Scientist: The target is an antibiotic biosynthesis monooxygenase family protein from Streptosporangiales: MIAVTRFTVPAEEAESFTGQARSVLTALETMPGHDGGRLARAMDDQDLWLMITEWEGAGFYRRALSNFEVRMAILPLMTYMINEPGAYEPV

The starting binder is a nanobody, numbered sequentially along its chain: EVQLVESGGGQVETGGSLRLSCQASGSILNIIFDAWFRQRPGKEREFVATIDGGGDEITYGSSVKGRFTISRDNAKSTVYLQMNSLKPEDTAVYYCYALTVDRQSWGQGTQVTVSS

Predicted structure:
């Protein structure tokens, strides 16, 4: 299972956002079924960011998002998140 | 998907109280947690309160702790924000938020205005 989250982040907030996003990846990395994670910035739009994580299944990802420490790490990012589908199955 | 509709906003004097409601519909069993955010004039949207699906894990933003109470009624698929001891600084558009595995959902916002 692949989770994709995109963010719109003003350039002056990028350094703070990067630290917060890395904290989310670190918290998710400790969760059962975690199989990889990356943070990236769009090459042609410096305000657009991507977090991609991989999971053994959607149930593992749901349980990870329910974890208290994960939820607290995510809260600072919520306002940057683009409202779009983010859960995918490999084909 | 989840649709969220806020209500209960309005105008109140300093020291007054309001109760906001957020009614959820659609794929509501997919909700992992709910939250309230607000956007004050000229400011970015900021975290106010969050509650998990069971109603047991609650957290508040530091500026509202002790004055605001988040709660839920799962039989009505509704999340509440009780706002007491309101201050002019609480003037904002208040947004309901829900996170699911697939995406996030925001309500349309409800205006709260606290007069001096």
């Amino acid at each position: 299972m692949i989770a994709v989250t995109r963010f719109t982040v003003p350039a002056e907030e990028a350094e703070s956002f990067t630290g917060q996003a890395r904290s989310v990846l670190t918290a998710l990395e400790t969760m059962p079924g975690h199989d990889g994670g990356r943070l990236a910035r769009a090459m042609d739009d410096q305000d657009l960011w991507l977090m991609i994580t991989e999971w053994e299944g959607a149930g593992f990802y749901r349980r990870a998002l329910s974890n208290f420490e994960v939820r607290m790490a995510i809260l600072p990012l919520m306002t940057y998140m683009i409202n779009e589908p983010g859960a995918y199955e490999p084909v | 998907e989840v649709q969220l509709v806020e209500s209960g906003g309005g105008q109140v004097e300093t020291g007054g109280s309001l109760r906001l409601s957020c009614q959820a519909s659609g794929s509501i069993l997919n909700i992992i947690f709910d939250a309230w955010f607000r956007q004050r004039p000229g400011k970015e949207r900021e975290f106010v309160a969050t509650i998990d699906g069971g109603g047991d894990e609650i957290t508040y933003g530091s500026s509202v702790k002790g004055r605001f109470t988040i709660s839920r009624d799962n039989a009505k698929s509704t999340v509440y924000l009780q706002m007491n001891s309101l201050k002019p600084e609480d003037t904002a558009v208040y947004y309901c938020y829900a996170l699911t595995v697939d995406r996030q959902s925001w309500g349309q916002g409800t205006q709260v205005t606290v007069s001096s």

Colleague: Nothing is measured in a lab: the structures are predicted, and each effect is judged from the computed interface.

Scientist: The first design is I32->Y + V101->M + R103->K + Q104->S. Binder I32, in CDR1, rests on target R62, L65 and S66. In CDR3, V101 meets target Y61 and R62, R103 meets target E84 and P85, and Q104 hydrogen-bonds to target M81's backbone. What happens?

Colleague: A large predicted loss. No reliable binding arrangement emerges, so contacts cannot explain it, though tyrosine may be too bulky against the target helix.

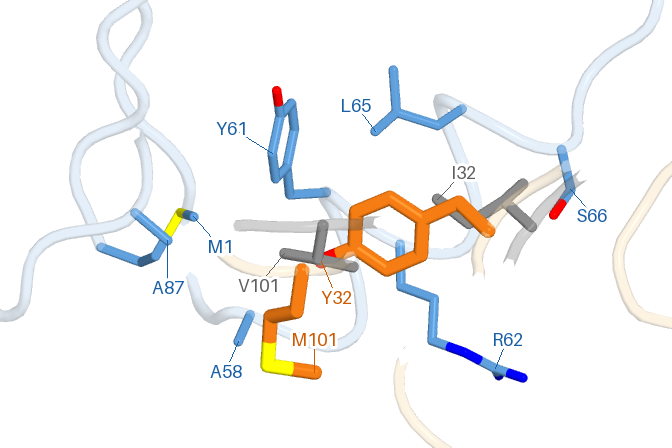
I32->Y and V101->M near target Y61, R62 and L65, with old side chains gray, new ones orange and target residues blue. Only one of the repeated predictions is pictured each time, with dashes for its possible hydrogen bonds; the text follows the consensus of the predictions, so the two can differ.

Scientist: What about L99->Q + V101->I + R103->H + S105->A, all in CDR3? Binder L99 and S105 have no steady partners.

Colleague: The prediction is essentially unchanged, so the start remains the running best. I101 lies against target A58 and Y61, while Q99 and H103 only graze the target. Hydrogen bonds gained and lost elsewhere may balance out.

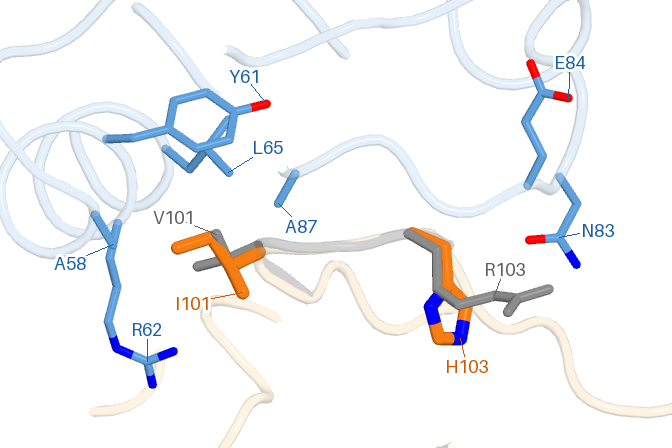
V101->I and R103->H near target A58, Y61, N83 and E84.

Scientist: And I31->K + F33->L + D52->E? Binder I31's backbone bonds to target R62, F33 leans on target R71 and M78, and D52, in CDR2, grazes that arginine.

Colleague: That gives a predicted loss, with the binder's placement uncertain. Leucine may not fill the aromatic ring's space, but its effect isn't isolated.

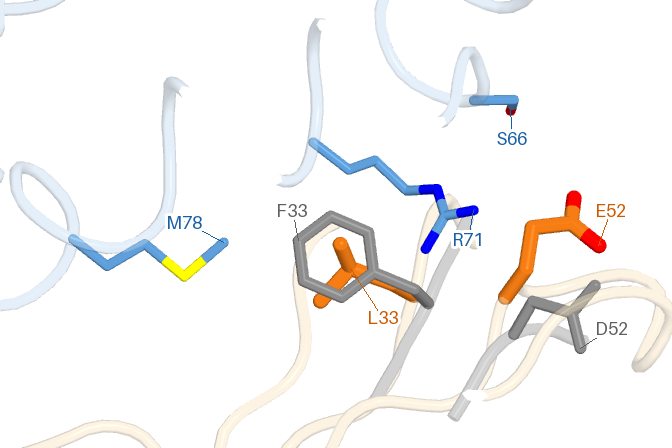
F33->L and D52->E near target S66, R71 and M78.

Scientist: Consider N30->E + V101->I + D102->N. Binder N30's backbone bonds to target R62, which V101 also touches. D102 lies along the target's P85–A87 loop, bonding to its backbone.

Colleague: A predicted gain, and this becomes the running best. E30 and N102 keep the old bonds, while I101 adds target A87 to Y61 and R62. Isoleucine's extra carbon may improve the fit, and glutamate may suit the nearby arginine, but the credit can't be divided.

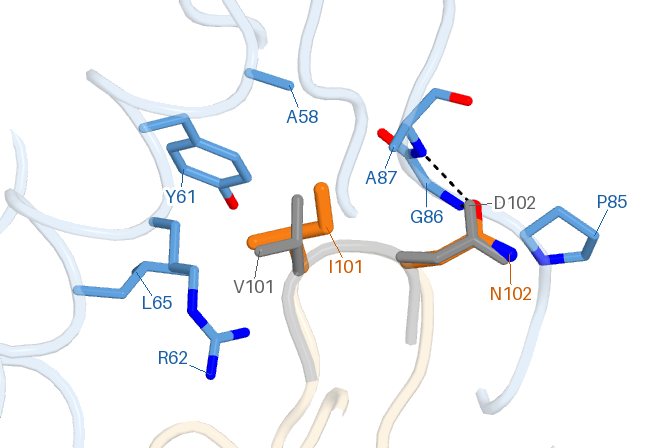
D102->N and V101->I near target Y61, R62, G86 and A87.

Scientist: From there, what does E30->D + I32->V + N102->S do? It shortens the side chains by target R62, L65 and the P85–A87 loop.

Colleague: The design comes out about level and isn't kept. D30 and V32 preserve their contacts. S102 loses target P85 and A87 but still bonds to G86, and binder Q104 adds a backbone bond to target N83, perhaps compensating.

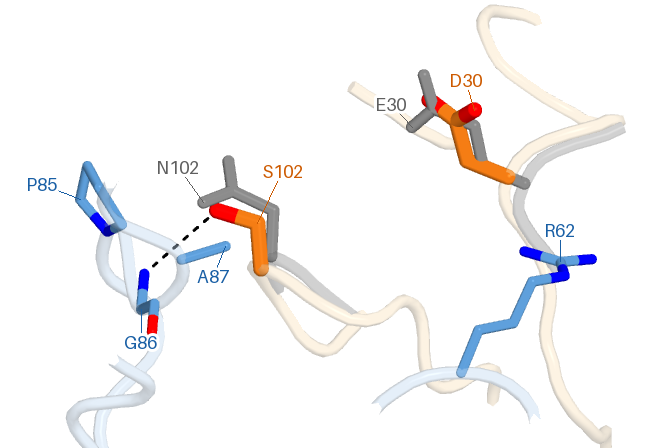
N102->S and E30->D near target R62, P85, G86 and A87.

Scientist: How about L29->Q + E30->R + I31->V in CDR1? L29 brushes target R62, and the other two bond to it through their backbones.

Colleague: The result is a predicted loss. All three new residues make backbone bonds to target R62, so the cost may be repulsion between it and the binder's new arginine.

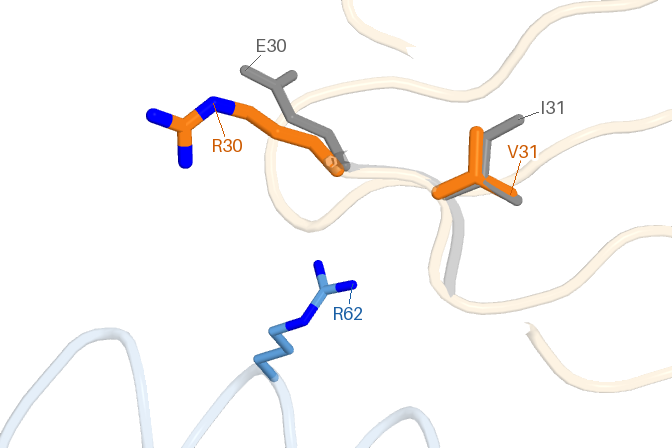
E30->R and I31->V near target R62.

Scientist: Next is I32->D + L99->F + I101->M. Binder I32 and L99 both touch target L65 in the running best, and I101 spans target Y61, R62 and A87.

Colleague: It brings a predicted loss. D32 forms a salt bridge with target R62 and F99 reaches target M78 and M81, but M101 leaves target Y61 and binder I31 loses its backbone bond. The new charge pair probably doesn't repay the disturbed fit.

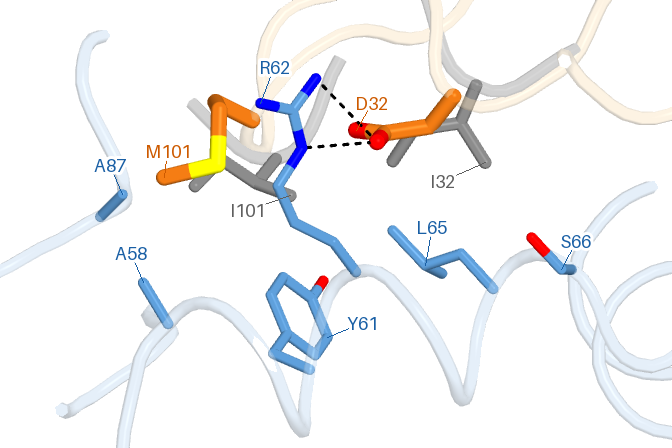
I101->M and I32->D near target Y61, R62 and L65.

Scientist: And L29->G + I32->V + G53->V? Binder L29 skims target R62, I32 sits on the same helix, and G53, in CDR2, has no steady contact.

Colleague: No appreciable change is predicted, and the running best stays. Contacts are much the same, suggesting that valine suffices at 32 and the leucine at 29 contributes little.

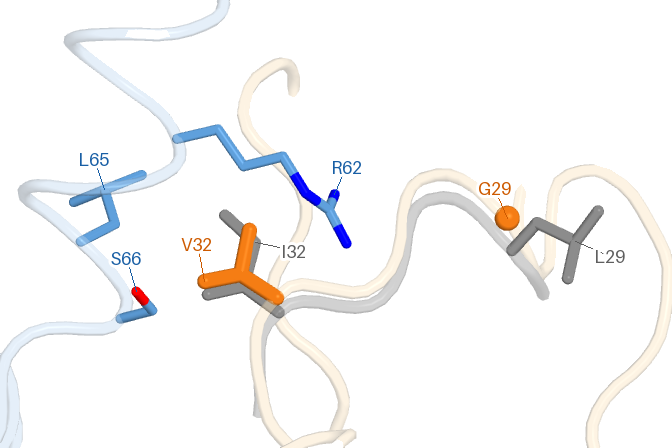
I32->V and L29->G near target R62, L65 and S66.

Scientist: What of T50->E + E57->I + I101->Q + N102->D? In CDR2, T50 grazes target R71, M72 and L75, while E57 touches target F68 and forms a salt bridge with R71. I101 and N102 share target A87.

Colleague: The predicted loss is large. I57 has no steady partner, and E50 doesn't replace its salt bridge. Q101 shifts to target A58, and D102 loses target A87. Weakening both the charge pair and the CDR3 packing is the likely cause.

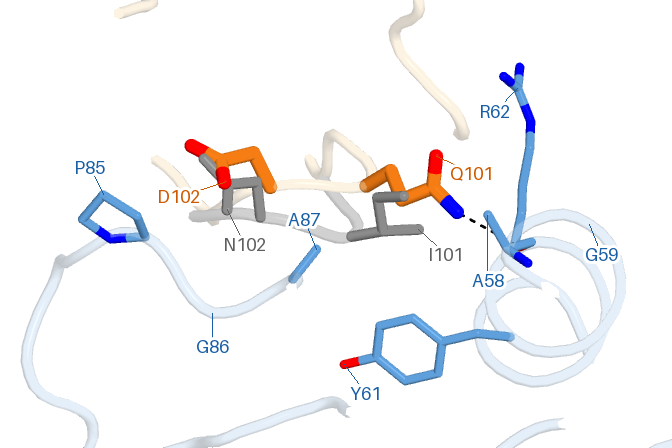
I101->Q and N102->D near target A58, Y61, G86 and A87.

Scientist: Take I28->V + L29->S + D52->V + G54->S. Binder I28 and G54 lack steady contacts, while L29 and D52 brush target R62 and R71, respectively.

Colleague: It roughly ties the running best and is set aside. S29 gains a backbone bond to target R62 and V52 settles against target R71, but these additions seem to count for little here.

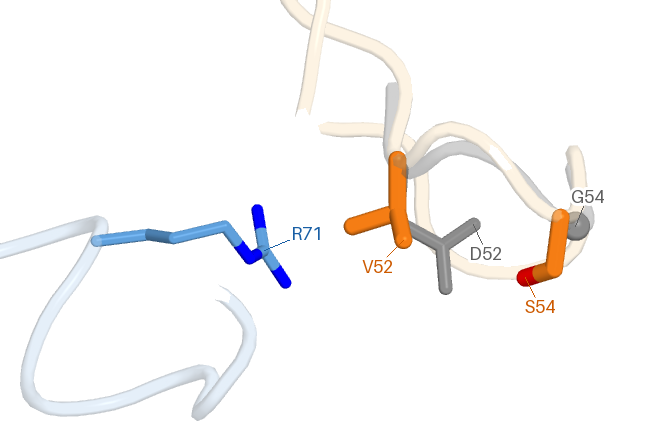
D52->V and G54->S near target R71.

Scientist: What follows from D52->Q + L99->K + N102->P? D52 skims target R71, L99 covers target L65, and N102 bonds to target G86 and A87.

Colleague: A large predicted loss. Q52 adds hydrogen bonds to target S66 and R71, but K99 hardly reaches target L65, and P102 keeps only the backbone bond to target G86. Proline's side chain cannot hydrogen-bond, and lysine's charge probably suits this hydrophobic patch poorly.

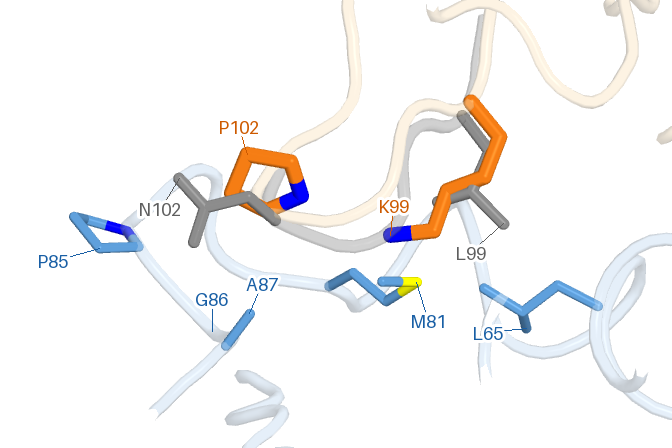
N102->P and L99->K near target L65, M81 and G86.

Scientist: And L29->S + I32->V + Y97->F + R103->H? L29 and I32 lie by target R62, while in CDR3, Y97 rests on target M78 and R103 on target P85.

Colleague: This is a predicted gain, and all four mutations carry forward. S29 makes a backbone bond to target R62, and the others keep their partners. Binder F33, F37 and T50 close onto target L75, though F33 leaves target M78. Removing tyrosine's hydroxyl may suit that greasy surface, but it isn't tested alone.

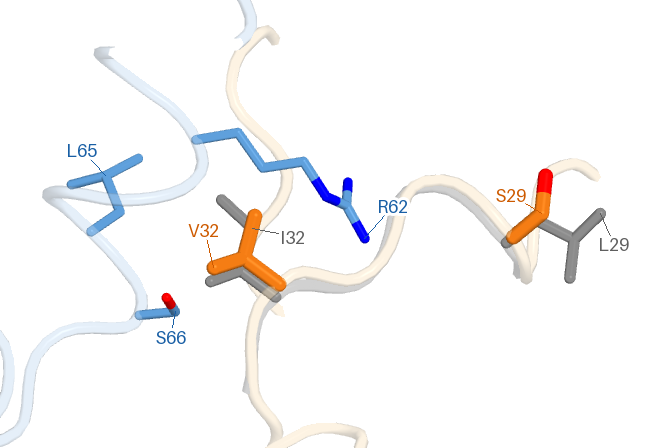
I32->V and L29->S near target R62, L65 and S66.

Scientist: How does D52->V + G54->S + D56->G fare? Of these CDR2 residues, only D52 reaches the target, lightly, at R71.

Colleague: A predicted gain makes it the running best. V52 lies against target R71 and binder T59 hydrogen-bonds to it, while S29's bond disappears. The first two mutations appeared in a neutral design, so the benefit may come from less charge or more flexibility at 56, or from the changed background.

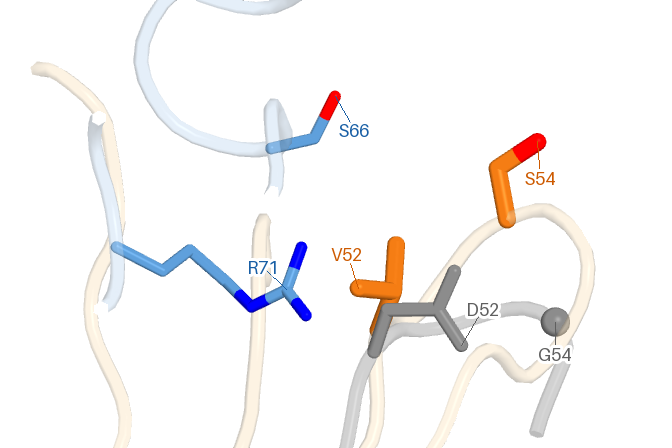
D52->V and G54->S near target S66 and R71.

Scientist: Now V32->S + L99->N + N102->D + Q104->M. V32 and L99 share target L65, N102 holds the loop at target G86, and Q104 bonds to target M81 and N83.

Colleague: That design suffers a large predicted loss. D102 keeps the loop contacts, but N99 only skims target L65, and M104 loses the bond to target M81. S32 bonds to target S66, while binder E30 and I31 release target R62. Polar residues around target L65 plausibly loosen the interface.

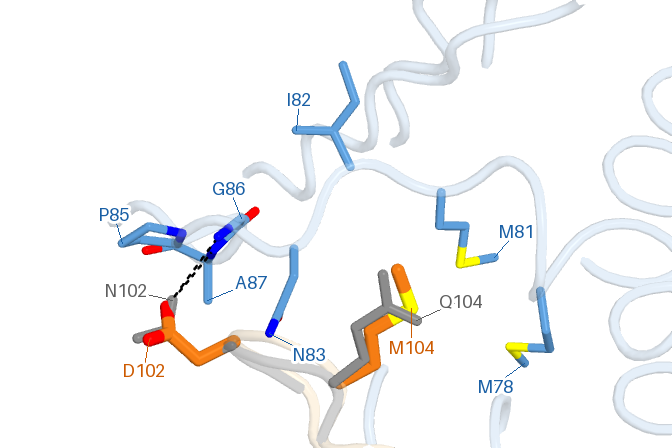
N102->D and Q104->M near target M81, N83 and G86.

Scientist: What about E30->Y + F33->E + T50->D + H103->F? E30 bonds to target R62, F33 and T50 share target L75, and H103 touches target P85.

Colleague: A large loss is predicted, with no dependable arrangement to inspect. Two acidic side chains beside a leucine would probably be costly to bury.

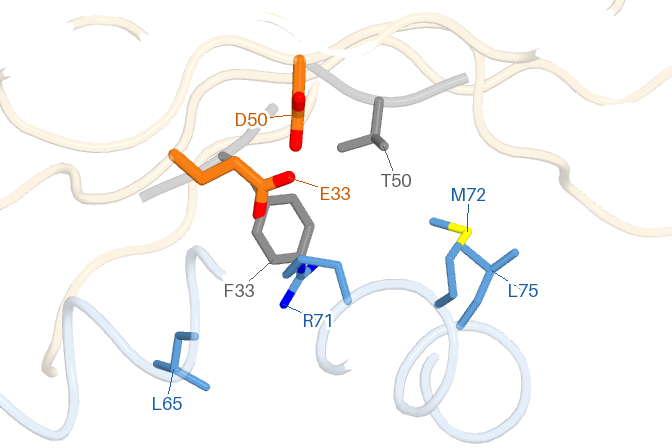
F33->E and T50->D near target R71, M72 and L75.

Scientist: And G53->V + I58->T + F97->Y? Binder G53 and I58 have no steady partners, and F97 meets target M78.

Colleague: It shows a predicted loss. Y97 still meets target M78, but binder F33 and T50 leave target L75, and F37 leaves target T79. This partly reverses the shift that accompanied Y97->F, hinting that phenylalanine is preferred, though the CDR2 mutations could act indirectly.

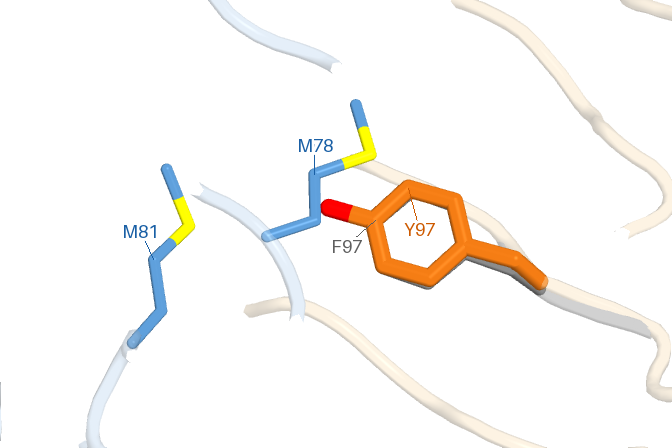
F97->Y near target M78 and M81.

Scientist: Which design is best overall?

Colleague: The one completed by D52->V + G54->S + D56->G, a large predicted gain over the start, with a confidently modelled interface: EVQLVESGGGQVETGGSLRLSCQASGSISEIVFDAWFRQRPGKEREFVATIVGSGGEITYGSSVKGRFTISRDNAKSTVYLQMNSLKPEDTAVYYCFALTINHQSWGQGTQVTVSS

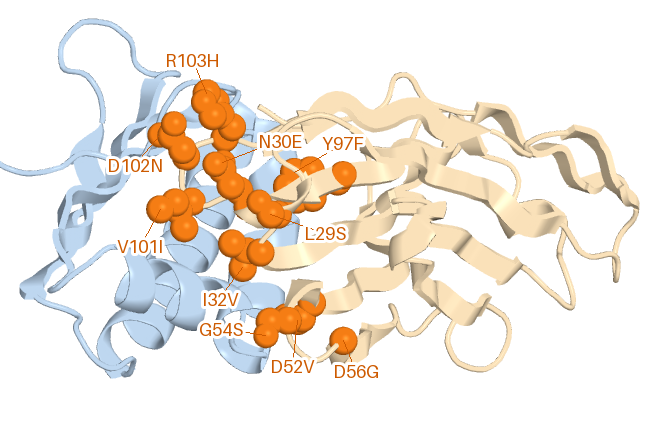
The final complex, with the target pale blue, the binder pale orange and side chains that differ from the start as orange spheres.

Scientist: So what does this target want from a binder?

Colleague: The predictions favor hydrophobic cover for its helices: valine or isoleucine at binder 32 and leucine at 99 against target L65, isoleucine at 101 by target Y61, and phenylalanines at 33, 37, 47 and 97 over target L75 and M78.

Around that, they favor polar anchors: CDR1 backbone bonds to target R62, binder E57 paired with target R71, a small hydrogen-bonding residue at 102 along target G86, and glutamine at 104 by target M81.

Mutations come in groups, so individual preferences are inferred. Still, the predictions argue against charged or polar residues on the hydrophobic patches, removing the salt bridge at binder 57, and placing arginine at 30, tyrosine at 32 or proline at 102.